# A nanobody against the Paenibacillus UPF0102 protein A7K91_02555

The nanobody covers a patch of the Paenibacillus UPF0102 protein A7K91_02555 where a helix lies beside a beta strand. The patch offers nonpolar side chains and exposed backbone, bordered by charged residues.

Target sequence: MSDRRKKTGQLGEREACRRLIEEGYMIRDVNWRCRSGEIDVVAEVDNRIVFIEVRSRSISSLGRFGTAAESVDYRKMQKIRNVAAVYLRQKGLQERAVRFDVITVAFHLGSGDFGSRDGEVIEGGASPLIKDYRHYTGAF

Starting nanobody sequence: QLQLVESGGGLVQAGGSMRLSCAASGSIAGYQMGWHRQAPGKQRELVAAITSRRILYDDSVKGRFTISRDNTKNTVYLQMNSLKVEDTAVYYCARLILGGSPYLYWGQGTQVTVSS

Predicted structure:
Amino acid sequence: MSDRRKKTGQLGEREACRRLIEEGYMIRDVNWRCRSGEIDVVAEVDNRIVFIEVRSRSISSLGRFGTAAESVDYRKMQKIRNVAAVYLRQKGLQERAVRFDVITVAFHLGSGDFGSRDGEVIEGGASPLIKDYRHYTGAF
Amino acid sequence: QLQLVESGGGLVQAGGSMRLSCAASGSIAGYQMGWHRQAPGKQRELVAAITSRRILYDDSVKGRFTISRDNTKNTVYLQMNSLKVEDTAVYYCARLILGGSPYLYWGQGTQVTVSS
Repeated sequence: MSDRRKKTGQLGEREACRRLIEEGYMIRDVNWRCRSGEIDVVAEVDNRIVFIEVRSRSISSLGRFGTAAESVDYRKMQKIRNVAAVYLRQKGLQERAVRFDVITVAFHLGSGDFGSRDGEVIEGGASPLIKDYRHYTGAF
Repeated sequence: QLQLVESGGGLVQAGGSMRLSCAASGSIAGYQMGWHRQAPGKQRELVAAITSRRILYDDSVKGRFTISRDNTKNTVYLQMNSLKVEDTAVYYCARLILGGSPYLYWGQGTQVTVSS
């Protein structure tokens, strides 16, 4: 994974956690892993355990998306469900109500680069601008 | 750089009580603060967490542990009552990420040992 895509994903997850806390969620885990895969965010609200897939993308200064993949495909959904089952068993939460959500975050990385020179994109210390944030509850 | 310093751990007999403190070098208001623990040979696990709106406890400690905070002192507390041998662990204070930082800032931890 390139450093840009890793940083993009980390920024999206941080924004998701920030918004979730503002909305009254408690964060249980971030980037939880097992042999079967990983879960981006595990949160809790109203006694419900919520497993959240965070999809991040960058948008160019011209409004173009860095990727077009906004949906979670069926195979990825099933993997997340399987990992969630492991999580619930490991934490002794098998009797809790659960929900599976998707959060999408679109933001502009960097500033001052209104074009590419030699294909270079400058990703400095500037804070990203969030262009779009969506939280799809019960998305799968 | 934020620093979190835990204190108050030590040795206690089963059935006893202990209070942990976590002093933060910066503001804790508006953040999710929490206590995690790591028993020997186990992964670090959430014990309790607190925001301005909510408190969460792991089921294993509900009714025995109380998390609280004092925003004027930038301090988080964990009151632990009716302690059990299985509560033996290193207890870590943590602050979760808000906007642009790594996921968590951890303290160095404080050992709690519950003897039978």

Numbering runs sequentially along each chain, without an antibody scheme. The target's helix includes E13, R14, C17, R18, I21 and E22, and its strand spans M26 to V30. At the start, binder Q32, in the first binding loop (CDR1), hydrogen bonds to the backbone of target I27. CDR2 gathers around target M26, and CDR3 reaches both helix and strand.

All structures and outcomes here are computed predictions, untested by experiment. Each trial modifies the baseline, the best design so far.

## Trial 1: L96→F

The CDR3 substitution L96→F ranks worse than the starting design. Leucine and phenylalanine both rest against target I27, so the ring gains no new partner and may simply fit less well.

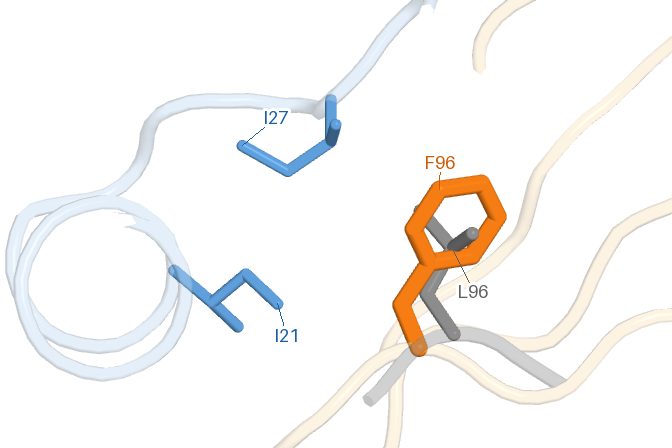
L96→F beside target I21 and I27, with the old side chain gray, the new one orange and target residues blue. The close-ups each come from a single predicted structure, whose polar contacts are dashed; the text goes by what most predictions agree on, which may be fewer bonds.

## Trial 2: L56→Q

L56→Q, in CDR2, is predicted to destabilize the complex greatly. Leucine lies against target M26 and E44, whereas the variant cannot be placed reliably. A polar amide is probably a poor cover for methionine.

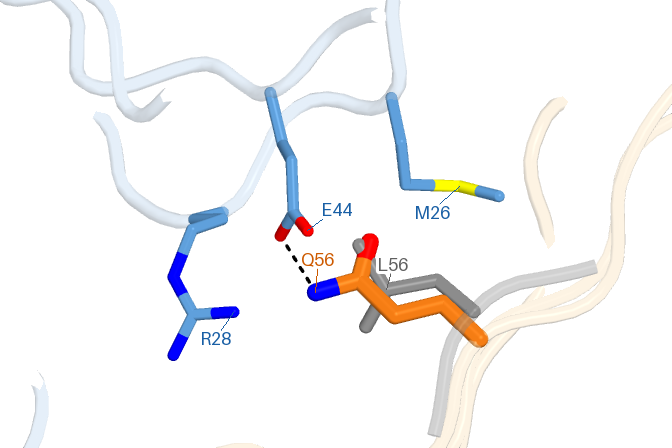
L56→Q with target M26, R28 and E44.

## Trial 3: L96→Y and L98→F

Together, L96→Y and L98→F in CDR3 lower predicted affinity. Binder residue 98 goes from grazing target R18 to lying against R14, C17, I21 and I27, but residue 96 loses most of its contact with I27. The latter change may be the cost, though the effects cannot be separated.

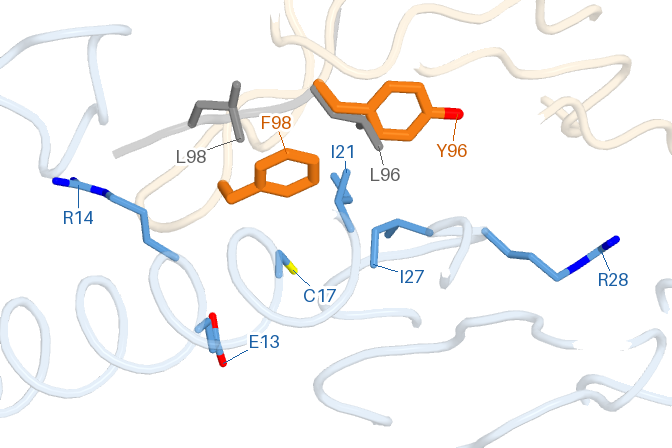
L96→Y and L98→F near target R14, C17, I21, I27 and R28, with the old binder overlaid on the new pose.

## Trial 4: R54→A and G99→T

Pairing R54→A in CDR2 with G99→T in CDR3 is predicted to improve binding, and both enter the baseline. Alanine keeps arginine's contact with target M26, and threonine, like glycine, only brushes target R14. Binder R53 gains contact with target G24, but neither substitution can be credited alone.

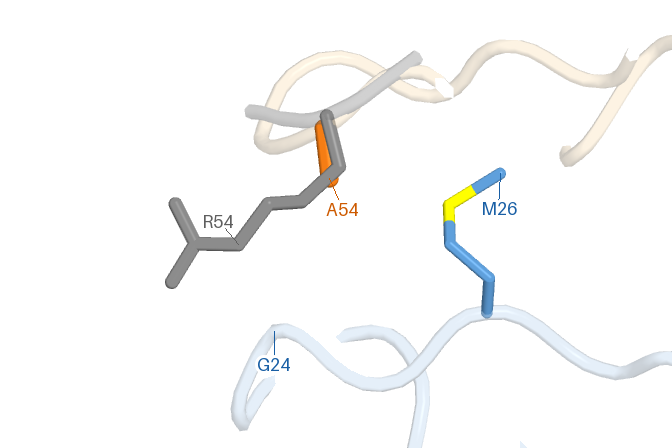
R54→A beside target G24 and M26.

## Trial 5: S101→G

S101→G in CDR3 ranks better and is carried forward. Serine has no consistent partner, and glycine only skims target Q10 and R14, so contacts explain little. Glycine may allow a backbone shape that suits the loop.

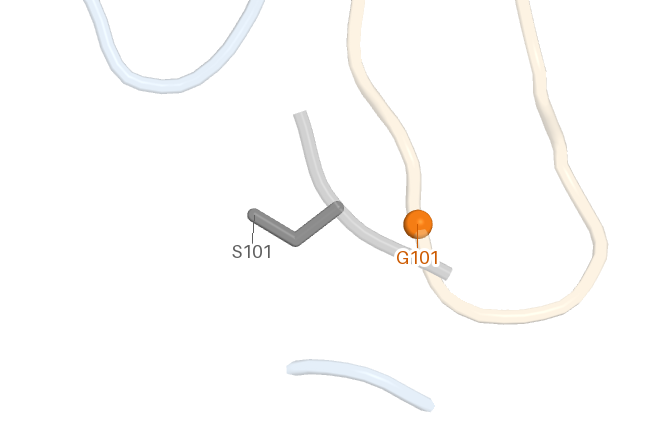
S101→G, with the old binder overlaid on the new pose and no target residue near enough to draw.

## Trial 6: R53→K

R53→K in CDR2 leaves predicted affinity about the same, so arginine stays. Both residues touch target E22 and hydrogen bond to its backbone, and lysine also meets G24. Either long, positive side chain seems to suit this end of the helix.

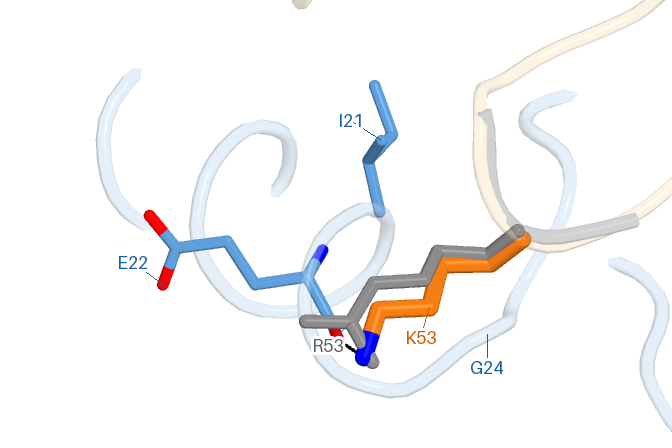
R53→K with target I21, E22 and G24.

## Trial 7: L98→D

L98→D is predicted to impair binding. In the current baseline, leucine lies against target R14 and R18, which aspartate hardly reaches. The pose shifts, and binder L56 loses target E44. Covering the arginines' hydrocarbon stems may matter more than offering an opposite charge.

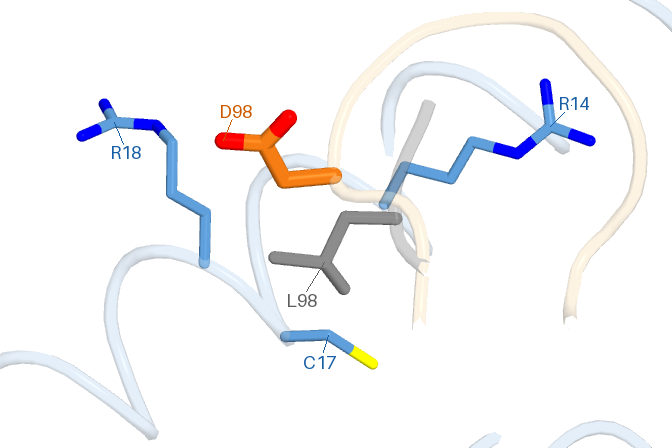
L98→D beside target R14, C17 and R18.

## Trial 8: G101→F

With G101→F, predicted affinity is much lower. Phenylalanine turns a faint touch on target Q10 into a firm one, which does not explain the loss. Glycine's advantage over both serine and phenylalanine suggests a need for flexibility or little bulk.

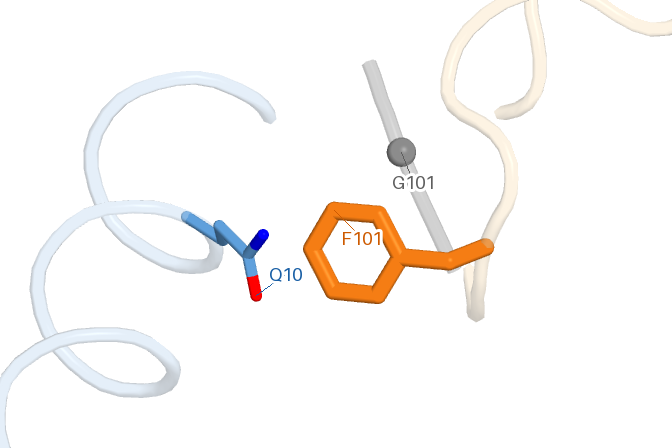
G101→F beside target Q10.

## Trial 9: L98→A

L98→A ranks far worse. Where leucine covers target R14 and R18, alanine merely grazes R14. It is nonpolar too, but apparently too short.

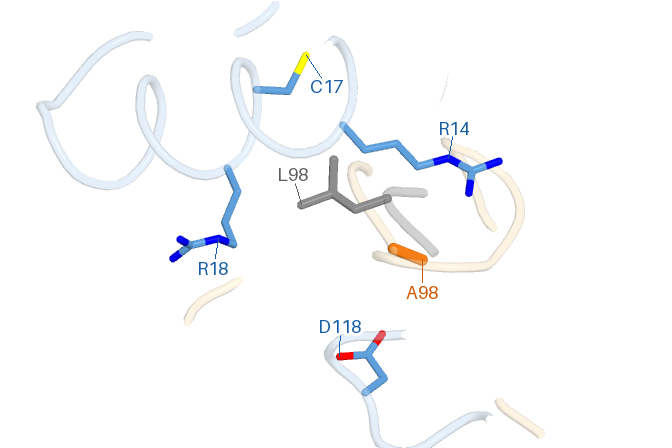
L98→A with target R14, C17, R18 and D118.

## Trial 10: L98→I and P102→A

The CDR3 pair L98→I and P102→A is predicted to destabilize the complex. Isoleucine keeps target R18 but loses R14, while alanine keeps proline's contacts with target C17 and V30 but loses E13. Either loss could contribute.

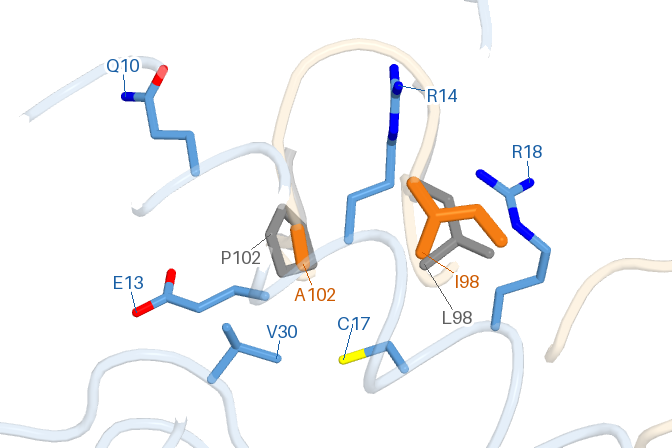
L98→I and P102→A near target E13, R14, C17, R18 and V30.

## Trial 11: A49→Y and T51→V

A49→Y with T51→V, both in CDR2, is predicted to impair binding severely. Valine preserves threonine's contacts with target I21 and M26, and tyrosine presses against M26, which alanine scarcely reaches. Crowding by the ring is plausible, but losing threonine's hydroxyl could also matter.

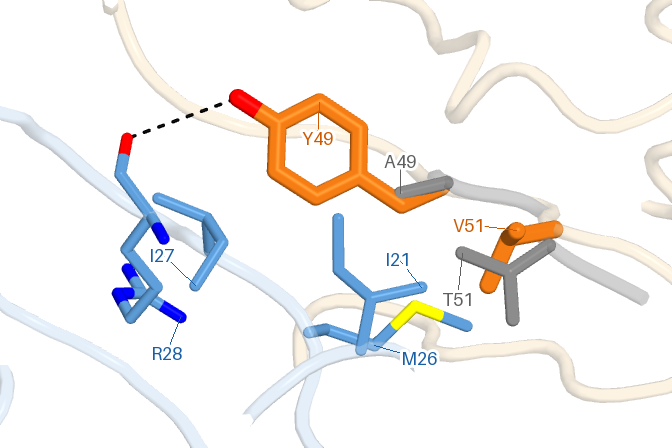
A49→Y and T51→V with target I21, M26, I27 and R28.

## Trial 12: A49→V and G100→D

Combining A49→V with G100→D in CDR3 ranks about level with the baseline, and neither is kept. Valine makes fuller contact with target M26, and residue 100, previously just brushing target R14, forms a backbone hydrogen bond with target Q10. Binder Q32 and T51 lose their packing against M26, so gains and losses may cancel.

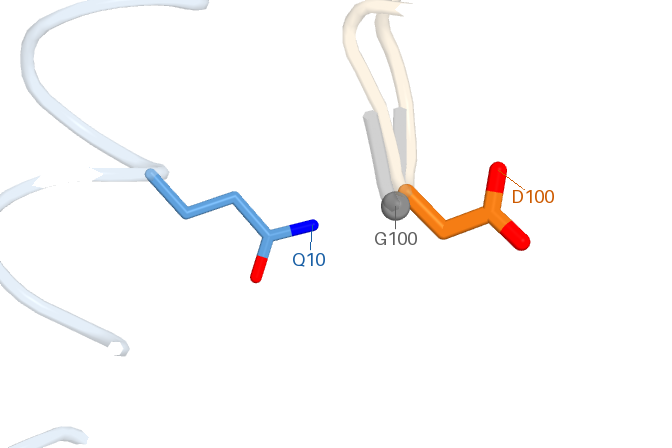
G100→D beside target Q10.

## Trial 13: A49→K

Predicted affinity is far lower with A49→K. Lysine contacts target M26 more fully than alanine does, but brings a long, charged side chain to a nonpolar spot near target R28. Crowding, charge burial or repulsion could be responsible.

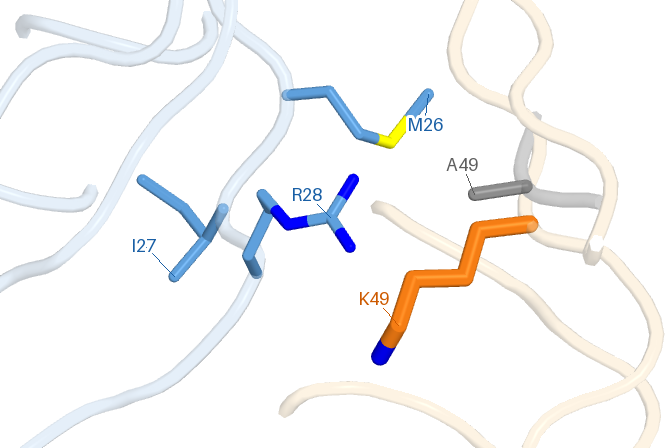
A49→K with target M26, I27 and R28.

## Trial 14: R53→Y and L104→I

R53→Y together with L104→I in CDR3 ranks far worse. In the baseline, arginine hydrogen bonds to the backbone of target E22, and leucine skims target R28, D29 and V30. The variant has no dependable pose, so its contacts cannot show which substitution is responsible.

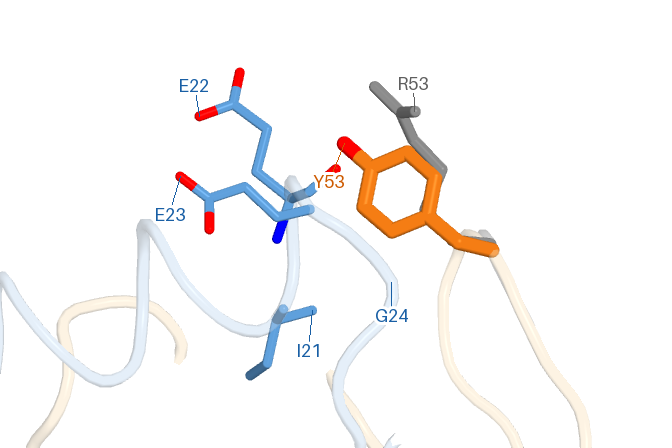
R53→Y near target I21, E22, E23 and G24, with the variant overlaid on the earlier pose.

## Trial 15: L98→S

L98→S is predicted to destabilize the complex strongly. Small, polar serine gives up leucine's contacts with target R14 and R18 and finds no lasting replacement. This again suggests that the position needs nonpolar reach.

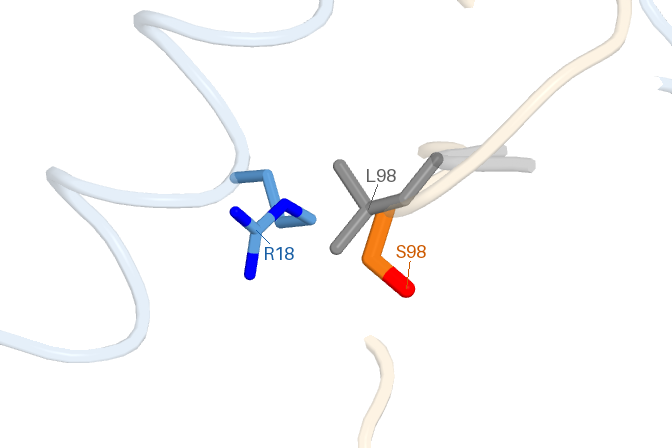
L98→S near target R18, with the old binder overlaid on the new pose.

## Trial 16: L104→F

L104→F is predicted to stabilize the complex and joins the baseline. Leucine only skims the strand, whereas phenylalanine settles against target I27 and R28. Binder D58 also gains a salt bridge to R28. The broad ring may fill a gap and help position that arginine.

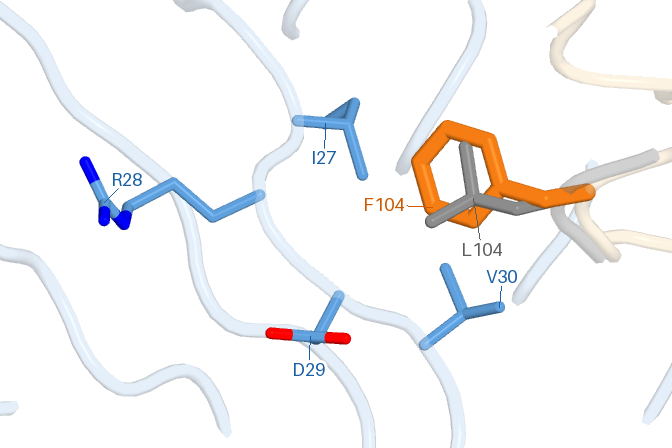
L104→F with target I27, R28, D29 and V30.

## Trial 17: P102→A

On its own, P102→A ranks worse, so proline stays. Proline sits against target E13, C17 and V30, while alanine makes only glancing contacts in that area. The ring probably supplies both contact surface and loop stiffness.

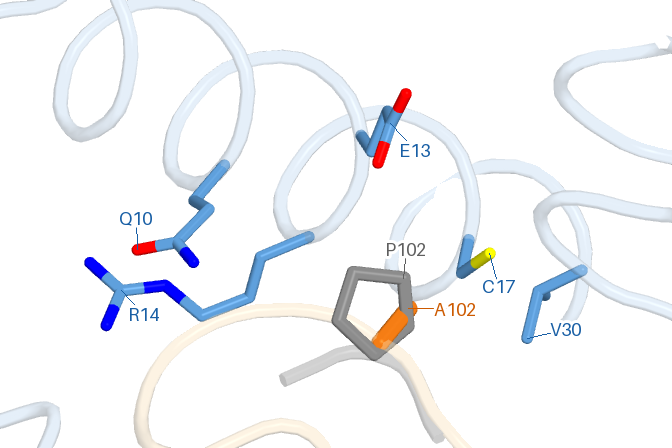
P102→A with target Q10, E13, R14, C17 and V30.

## The final design

The best design carries R54→A, G99→T, S101→G and L104→F. It ranks far better than the start, and its interface is predicted with confidence.

Final nanobody sequence: QLQLVESGGGLVQAGGSMRLSCAASGSIAGYQMGWHRQAPGKQRELVAAITSRAILYDDSVKGRFTISRDNTKNTVYLQMNSLKVEDTAVYYCARLILTGGPYFYWGQGTQVTVSS

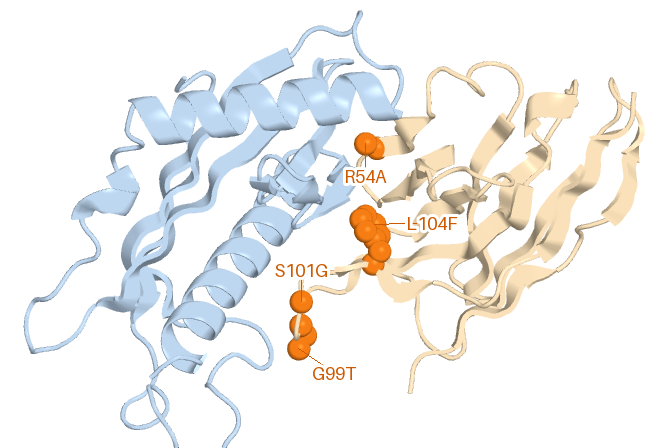
The final complex, with the target pale blue, the binder pale orange and side chains that differ from the start as orange spheres.

## What this target wants from a binder

Along the target's strand, the predictions favor close, largely nonpolar cover. Binder Q32, T51, A54 and L56 surround target M26, while binder L96 and the aromatic F104 meet I27. Along the helix, they favor leucine at binder position 98, against target R14 and R18, and proline at 102, next to glycine at 101.

Polar contacts complete the modelled interface. Binder Q32 and R53 hydrogen bond to the target backbone at I27 and E22, with lysine serving about equally at 53. Binder D58 and D59 form salt bridges with target R28 and R96, although positions 32, 58 and 59 are never varied.

In the binder, the predictions disfavor glutamine at 56, aromatic residues at 96 and 101, small or polar residues at 98, alanine at 102, and lysine, or perhaps any large residue, at 49. Added contact alone is a poor guide, since several larger side chains touch more of the target in designs that rank worse.